# Nanobody substitutions against a cupin domain protein

The target is a cupin domain protein from Planctomycetota.

Target sequence: MGEFNLKDFVSFSENDAVLTDLCDSEKVRVNLLCMEEGQTALENTNDQKVVVIVNTGNGYVVTGEGEQGVEEGTLIIFESGEARSLKAKTKLTALVTTILKG

Starting nanobody, numbered sequentially along the chain: EVQLVESGGGVVQPGRSLRLSCAASGFPFRHYSMHWVRQAPGKGLEWIGNIQVGGLTEYNPSLKSLVTISRDDSTNTLYLQMNSLRAEDTAIYYCARNKVYGGGRDFSSFYWGKGTLVTVSS

The two are predicted to dock like this:
């Protein structure tokens, strides 16, 4: 059993968004994503099913269909093959779960 | 850039123990799960196990009783402890990290170390 308090793993970098590996198993990867204002993330995950829940802050999900605002408590599910990225409007943290094909 | 440098390999007698080290640089080590993988002569890659940020470990079931993975985030160092070594444990041992968005046990999604050779021989 793994137990985490997300606030203990929050870390930001001015250069790039920070993804902390909370779980890295054969079928599931769980990351804490921490973004400074203006950073982007998730663009290299288009071939994976990804579930995101915004923990703190505000931002935009960017897809082939445009931009969509997200905030604390927003749950986003990207199916495999959907273009996506996440852009931070404010300092933003999110829990990112990736479903892996074995 | 991501750099992983293994050390501690060499010739060791059967039944002995050996600890390998992997020095990591070029990325924030404490934020990443780390893996050990080996390749015996003439064989494919064999995943040994991983250690995650919270300290959880997973092991290849066939090796679980023989190995222990640990990490020291203050020195950016990954360790592999191997006990009761046998001739079949002769291999090049690699430490590895997943790419930022890659995962699982897909070896093509790893950044690889240089490897260190362990020879178990009388």
């Amino acid at each position: 059993m793994g137990e985490f308090n997300l606030k203990d793993f929050v870390s930001f970098s001015e250069n790039d968004a920070v993804l902390t590996d909370l779980c890295d198993s054969e079928k599931v990867r769980v990351n804490l994503l921490c973004m400074e204002e203006g950073q982007t993330a998730l663009e290299n995950t288009n071939d994976q099913k990804v579930v995101v829940i915004v923990n703190t802050g505000n931002g935009y999900v960017v897809t082939g269909e445009g931009e969509q605002g997200v905030e604390e408590g927003t749950l986003i599910i990207f199916e495999s093959g959907e273009a996506r990225s996440l852009k931070a409007k404010t300092k933003l943290t999110a829990l990112v779960t990736t479903i892996l094909k074995g | 850039e991501v750099q992983l440098v293994e050390s501690g390999g060499g010739v060791v007698q059967p039944g002995r123990s050996l600890r390998l080290s992997c020095a990591a640089s070029g990325f924030p080590f404490r934020h990443y799960s780390m893996h050990w993988v080996r390749q015996a002569p003439g064989k494919g890659l064999e995943w040994i196990g991983n250690i995650q940020v919270g300290g959880l470990t997973e092991y290849n079931p066939s090796l679980k009783s023989l190995v222990t993975i640990s990490r020291d985030d203050s020195t950016n160092t990954l360790y592999l402890q191997m006990n009761s070594l046998r001739a079949e444990d002769t291999a090049i041992y690699y430490c590895a990290r997943n790419k930022v968005y890659g995962g699982g046990r897909d070896f093509s999604s790893f950044y690889w170390g240089k490897g260190t050779l362990v020879t178990v021989s009388s």

Every structure and outcome here comes from computational predictions of the complex, and none has been measured.

## Trial 1: V53K/G102Q/G103I

With V53K/G102Q/G103I, the modelled interaction gets far weaker. In the starting design, our first parent, CDR2's Val53 rests against target Phe9, Thr20 and Asp21. In CDR3, Gly102 makes a backbone hydrogen bond to target Arg29, and Gly103 only grazes the surface.

The variant cannot be placed reliably on the target. Losing a small hydrophobic side chain or stiffening a glycine-rich loop could be responsible, but the effects cannot be separated.

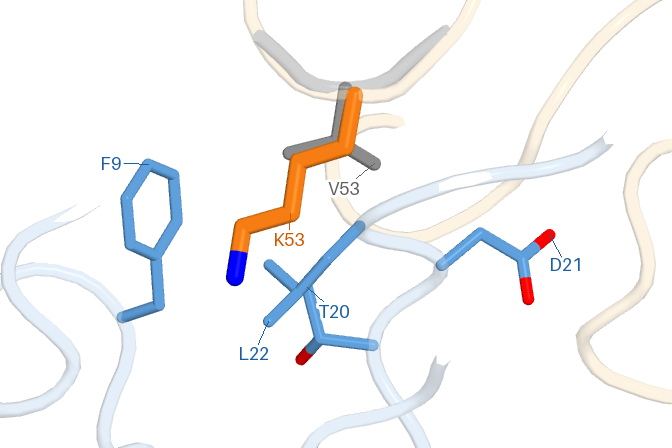
V53K overlaid on the parent's pose near target Phe9, Thr20 and Asp21, with the old side chain gray, the new one orange and target residues blue. Only one of the repeated predictions is pictured each time, with dashes for its possible hydrogen bonds; the text goes by what most predictions agree on, which may be fewer bonds.

## Trial 2: H31K/H35K/Q52Y

H31K/H35K/Q52Y also weakens the modelled interaction greatly. In the parent's CDR1, His31 lies against target Val18 and Thr20, hydrogen-bonds to the latter and pairs backbone to backbone with target Asp21. Binder His35 and Gln52 both hydrogen-bond to target Asp24, the glutamine to its backbone. With all these polar residues replaced, no dependable binding mode emerges.

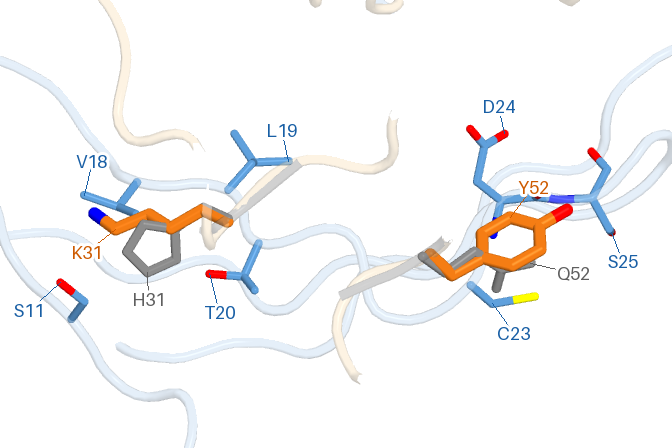
H31K and Q52Y overlaid on the parent's pose, with target Val18, Thr20 and Asp24.

## Trial 3: E58L

E58L makes the modelled interaction stronger. Glu58, in CDR2, only brushes target Asp24 and Ser25, whereas leucine settles against Ser25. Binder Ser33 and Asn98 also gain hydrogen bonds to target Asp24. Removing a negative charge beside an acidic stretch of the target plausibly helps, as may the added packing. This variant becomes the parent.

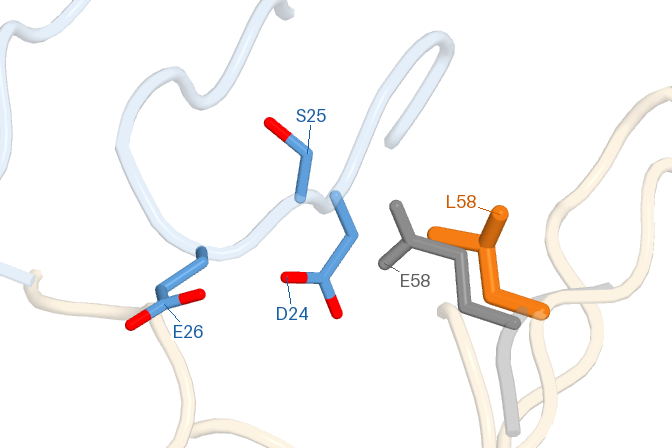
E58L beside target Asp24, Ser25 and Glu26.

## Trial 4: N98P/V100P/G102L

The CDR3 substitutions N98P/V100P/G102L strengthen the modelled interaction. Binder Pro98 gives up asparagine's hydrogen bond to target Asp24 but stays against Arg29. Binder Pro100 trades a backbone hydrogen bond to target Arg29 for one to Asn44, and touches Leu19. Binder Leu102 keeps glycine's backbone bond to target Arg29 while reaching Gln48.

Between them, binder Tyr101 gains contact with target Val96 and a backbone hydrogen bond to Thr98, although CDR1 and CDR2 lose some packing. The prolines may hold CDR3 in a shape that suits this surface, but no substitution can be credited alone here. All three are carried forward.

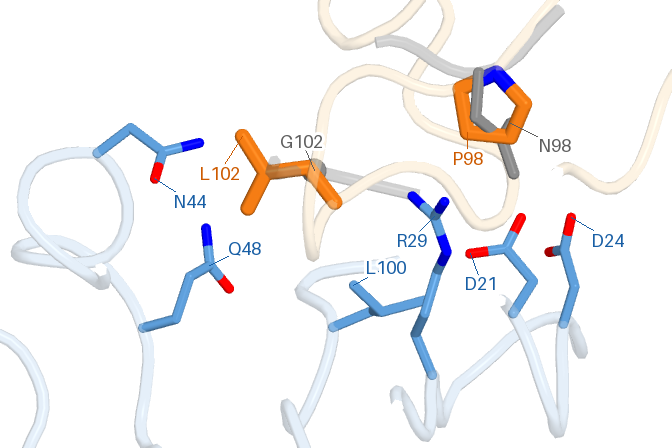
G102L and N98P, with target Asp24, Arg29, Asn44 and Gln48.

## Trial 5: H31L/Y101E/L102W

The modelled interaction becomes much weaker with H31L/Y101E/L102W. The parent's Tyr101 nestles among target Leu19, Leu42, Asn44, Thr45 and Val96, a partly hydrophobic site that probably suits glutamate poorly. Leucine at binder position 31 also lacks histidine's side-chain hydrogen bonding, and tryptophan adds bulk at 102. The variant's placement is too uncertain to tell these possibilities apart.

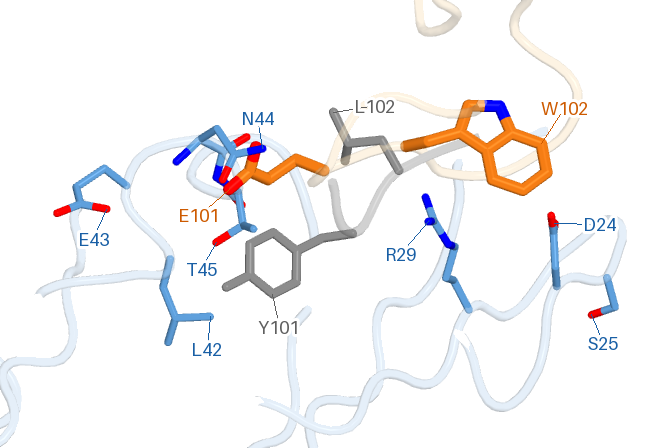
Y101E and L102W overlaid on the parent's pose, near target Arg29, Leu42, Asn44 and Thr45.

## Trial 6: P98K

P98K weakens the modelled interaction. Proline's packing against target Arg29 gives way to a salt bridge from the lysine to target Asp24. Binder Arg105 leaves target Glu26, forming its own salt bridge to Asp24 and a hydrogen bond to the Ser25 backbone.

These contacts look favorable and do not explain the result. Proline's restraint on the loop may matter more than the added charge pairs.

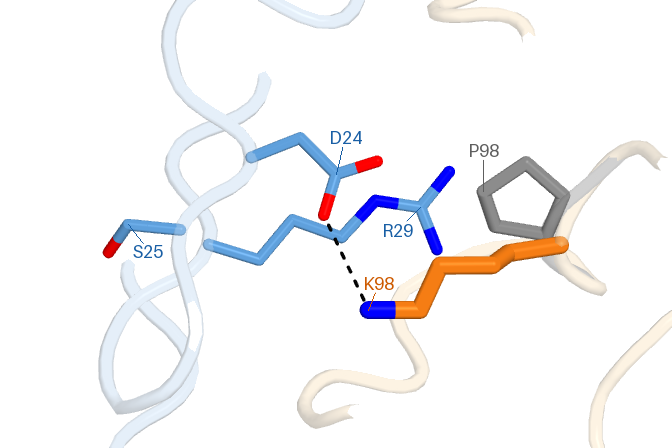
P98K near target Asp24, Ser25 and Arg29.

## Trial 7: Q52Y/L102G/G104S

Q52Y/L102G/G104S leaves the modelled interaction far weaker. Binder Tyr52 keeps glutamine's contacts with target Asp24 and adds Cys23. Binder Ser104 hydrogen-bonds to the backbone of target Ser25 and Glu26, which glycine hardly reached.

However, binder Gly102 cannot reproduce leucine's packing against target Gln48. The backbone bonds from binder Pro100 to target Asn44 and binder Tyr101 to target Thr98 also disappear. The losses at the CDR3 tip seem to outweigh the gains.

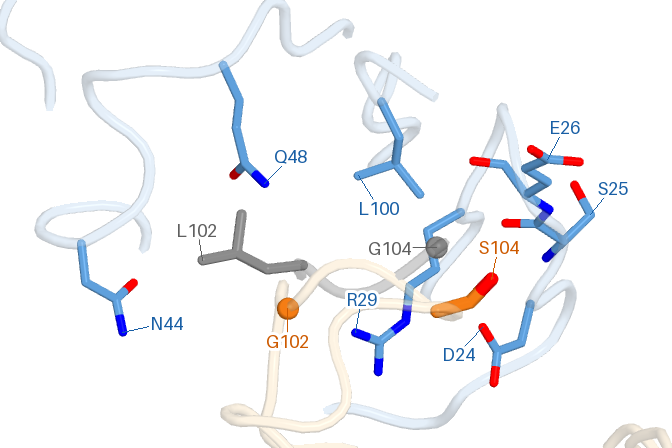
G104S and L102G, with target Ser25, Glu26, Arg29 and Gln48.

## Trial 8: L102Y

With L102Y, the modelled interaction gets weaker. Tyrosine preserves leucine's contacts with target Arg29 and Gln48, adding hydrogen bonds to Asp47 and the Asn44 backbone. Its binder neighbors appear to pay for this: Pro100 loses its bond to target Asn44, and Tyr101 loses both its packing there and its bond to target Thr98.

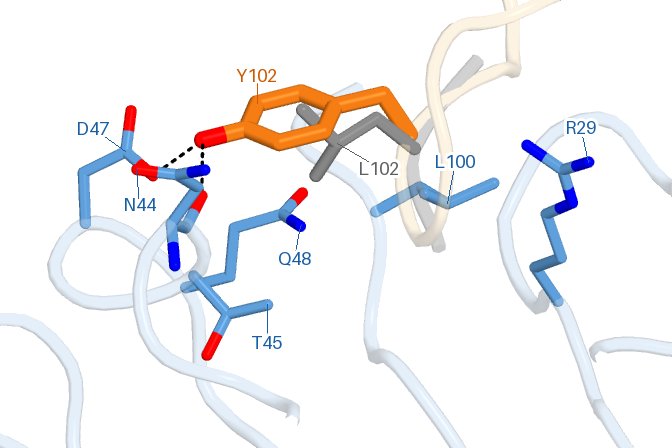
L102Y among target Arg29, Asn44, Asp47 and Gln48.

## Trial 9: L102W

L102W alone makes the modelled interaction much weaker. Tryptophan leans on target Arg29 but loses leucine's backbone bond to it, along with the Gln48 contact. Binder Pro100 and Tyr101 again lose their backbone bonds. Both aromatic replacements therefore suggest that a large ring here unsettles the adjoining loop.

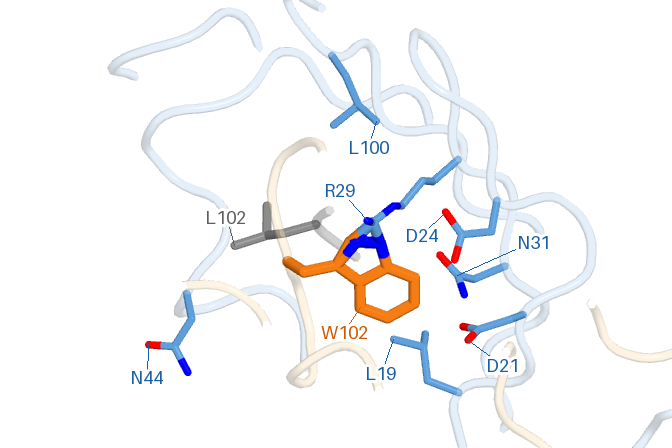
L102W with target Leu19, Arg29 and Asn44.

## Trial 10: P98W

The modelled interaction weakens sharply with P98W. The parent's compact proline fits against target Arg29, while the tryptophan variant has no trustworthy placement. Taken with P98K, this suggests that the position has little room for large side chains, or benefits from a constrained backbone.

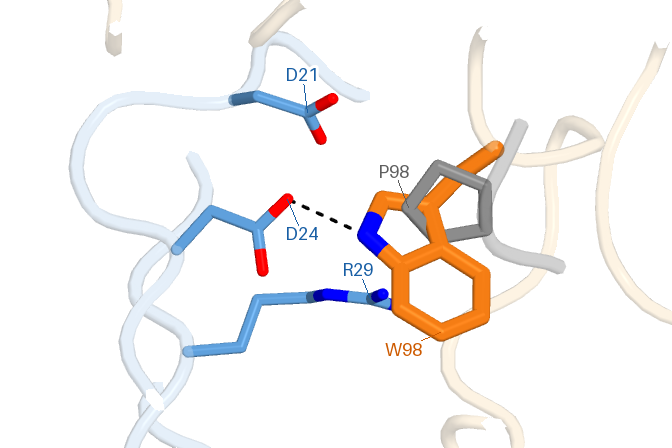
P98W with target Asp21, Asp24 and Arg29.

## Trial 11: R105Y

R105Y gives a far weaker modelled interaction. Arg105, in CDR3, lies against target Glu26. Tyrosine keeps that contact, bonds to the same residue's backbone and also touches target Ser25. Yet binder Pro100 loses target Leu19 and Asn44, and binder Tyr101 loses target Val96. The cost may come from this loosening of the tip, or from removing a positive charge beside acidic residues.

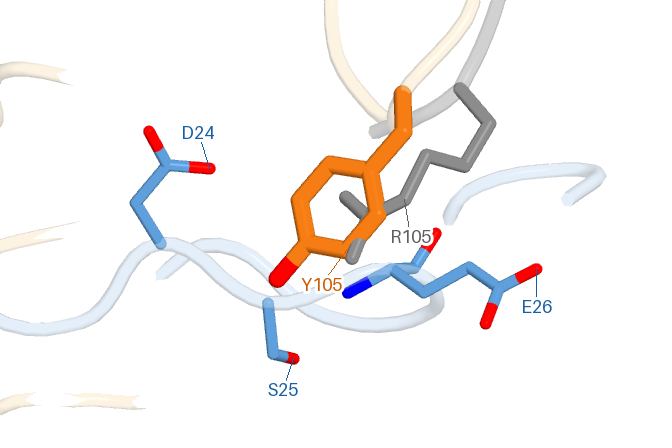
R105Y beside target Asp24, Ser25 and Glu26.

## Trial 12: S33Y

After S33Y, the modelled interaction is much weaker. Ser33, in CDR1, makes a backbone hydrogen bond to target Asp21 and sits against Asp24, hydrogen-bonding to it too. The prediction finds no convincing arrangement for the variant, perhaps because tyrosine is too large for this close polar contact.

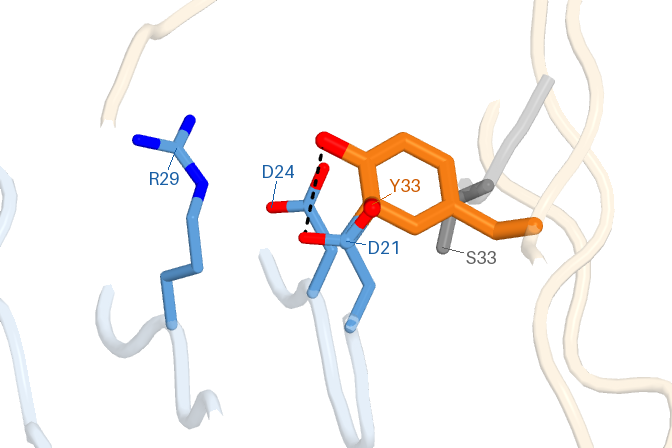
S33Y with target Asp21, Asp24 and Arg29.

## Trial 13: P100I/Y101L/G104E

P100I/Y101L/G104E greatly weakens the modelled interaction. The nanobody shifts, and its Ile100 makes no consistent contact where proline engaged target Leu19 and Asn44. Binder Leu101 touches target Leu19, Asp21 and Arg29 but abandons the rest of tyrosine's site. Binder Glu104, like the glycine before it, scarcely meets the target. The rearrangement of CDR3 is a likely cause, though it cannot be traced to one substitution.

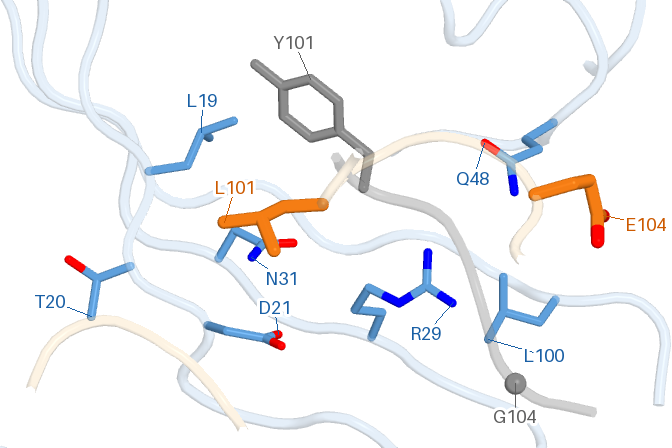
Y101L and G104E, with target Leu19, Asp21, Arg29 and Gln48.

## Trial 14: L58T

L58T leaves the modelled interaction essentially unchanged. Threonine loses leucine's contact with target Ser25, while binder Asn50 gains a hydrogen bond to target Asp24. This suggests that E58L helped more by removing glutamate than by adding packing. The parent keeps Leu58.

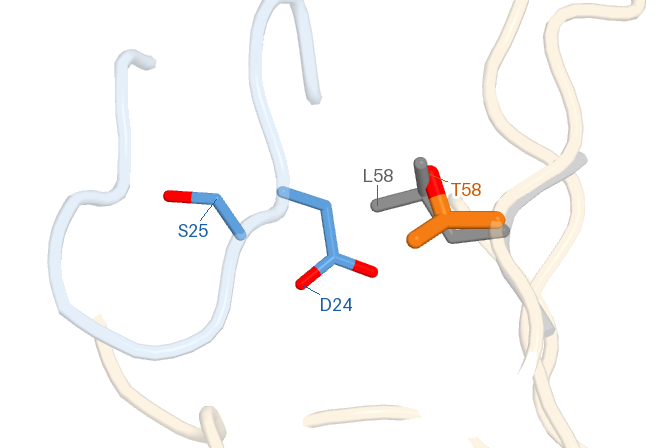
L58T near target Asp24 and Ser25.

## Trial 15: H31F

H31F makes the modelled interaction far weaker. The parent's His31 packs against target Thr20 and hydrogen-bonds to it, alongside its backbone pairing with target Asp21. Phenylalanine offers a ring without polar atoms, and the variant cannot be positioned with confidence. Side-chain hydrogen bonding may be important here.

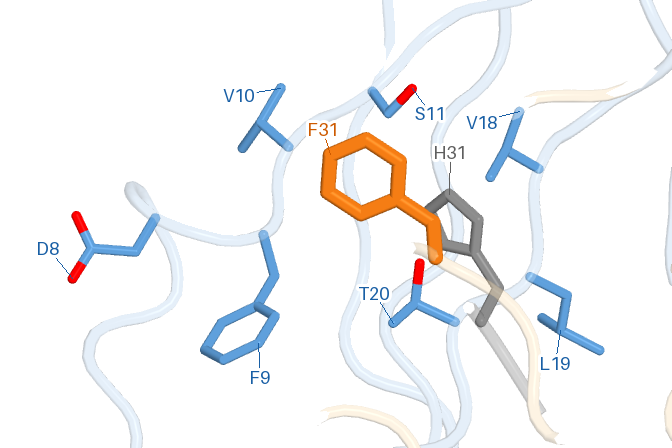
H31F with target Phe9, Val18 and Thr20.

## Trial 16: H31R

With H31R, the modelled interaction gets stronger. Arginine retains histidine's contacts with target Thr20 and Asp21, packs against Val18 and reaches the Phe9 backbone with a new hydrogen bond. Binder Tyr101 also gains contact with target Asn31.

A long side chain tipped with hydrogen-bond donors seems to suit this site. Lysine appeared here only alongside other substitutions, so its own effect is unknown. H31R is kept.

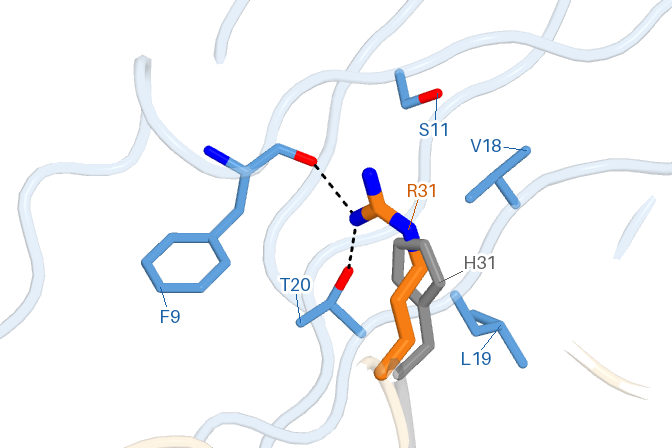
H31R with target Phe9, Val18 and Thr20.

## H31R/E58L/N98P/V100P/G102L together

The best design overall carries H31R/E58L/N98P/V100P/G102L. Its modelled interaction is far stronger than the starting nanobody's, and its interface is predicted with confidence.

Final sequence: EVQLVESGGGVVQPGRSLRLSCAASGFPFRRYSMHWVRQAPGKGLEWIGNIQVGGLTLYNPSLKSLVTISRDDSTNTLYLQMNSLRAEDTAIYYCARPKPYLGGRDFSSFYWGKGTLVTVSS

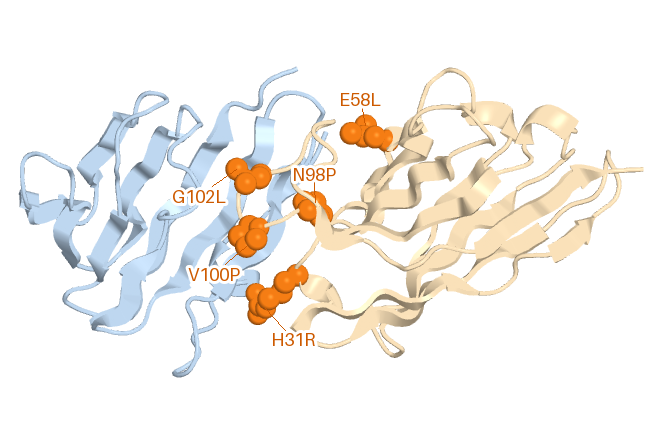
The final complex, with the target pale blue, the binder pale orange and side chains that differ from the start as orange spheres.

## What this target wants from a binder

In CDR1 and CDR2, the predictions favor hydrogen-bonding partners for target Thr20, Asp21 and Asp24. Arginine does best of the residues tried at binder position 31, while the binder's small Ser33 joins His35, Asn50 and Gln52 around target Asp24. Binder Val53 supplies hydrophobic contact with target Phe9. At binder position 58, uncharged leucine and threonine serve about equally well.

In CDR3, they favor prolines at 98 and 100, tyrosine at 101 in the site lined by target Leu19, Leu42 and Val96, and a medium-sized aliphatic residue, leucine, at 102. This loop makes backbone hydrogen bonds to target Arg29, Asn44 and Thr98, and places its Arg105 beside target Glu26.

The predictions argue against glutamate at binder position 58, lysine at 98, and the aromatic replacements tried at 31, 33, 98, 102 and 105. They also disfavor new local contacts that come at the expense of the backbone bonds at the CDR3 tip.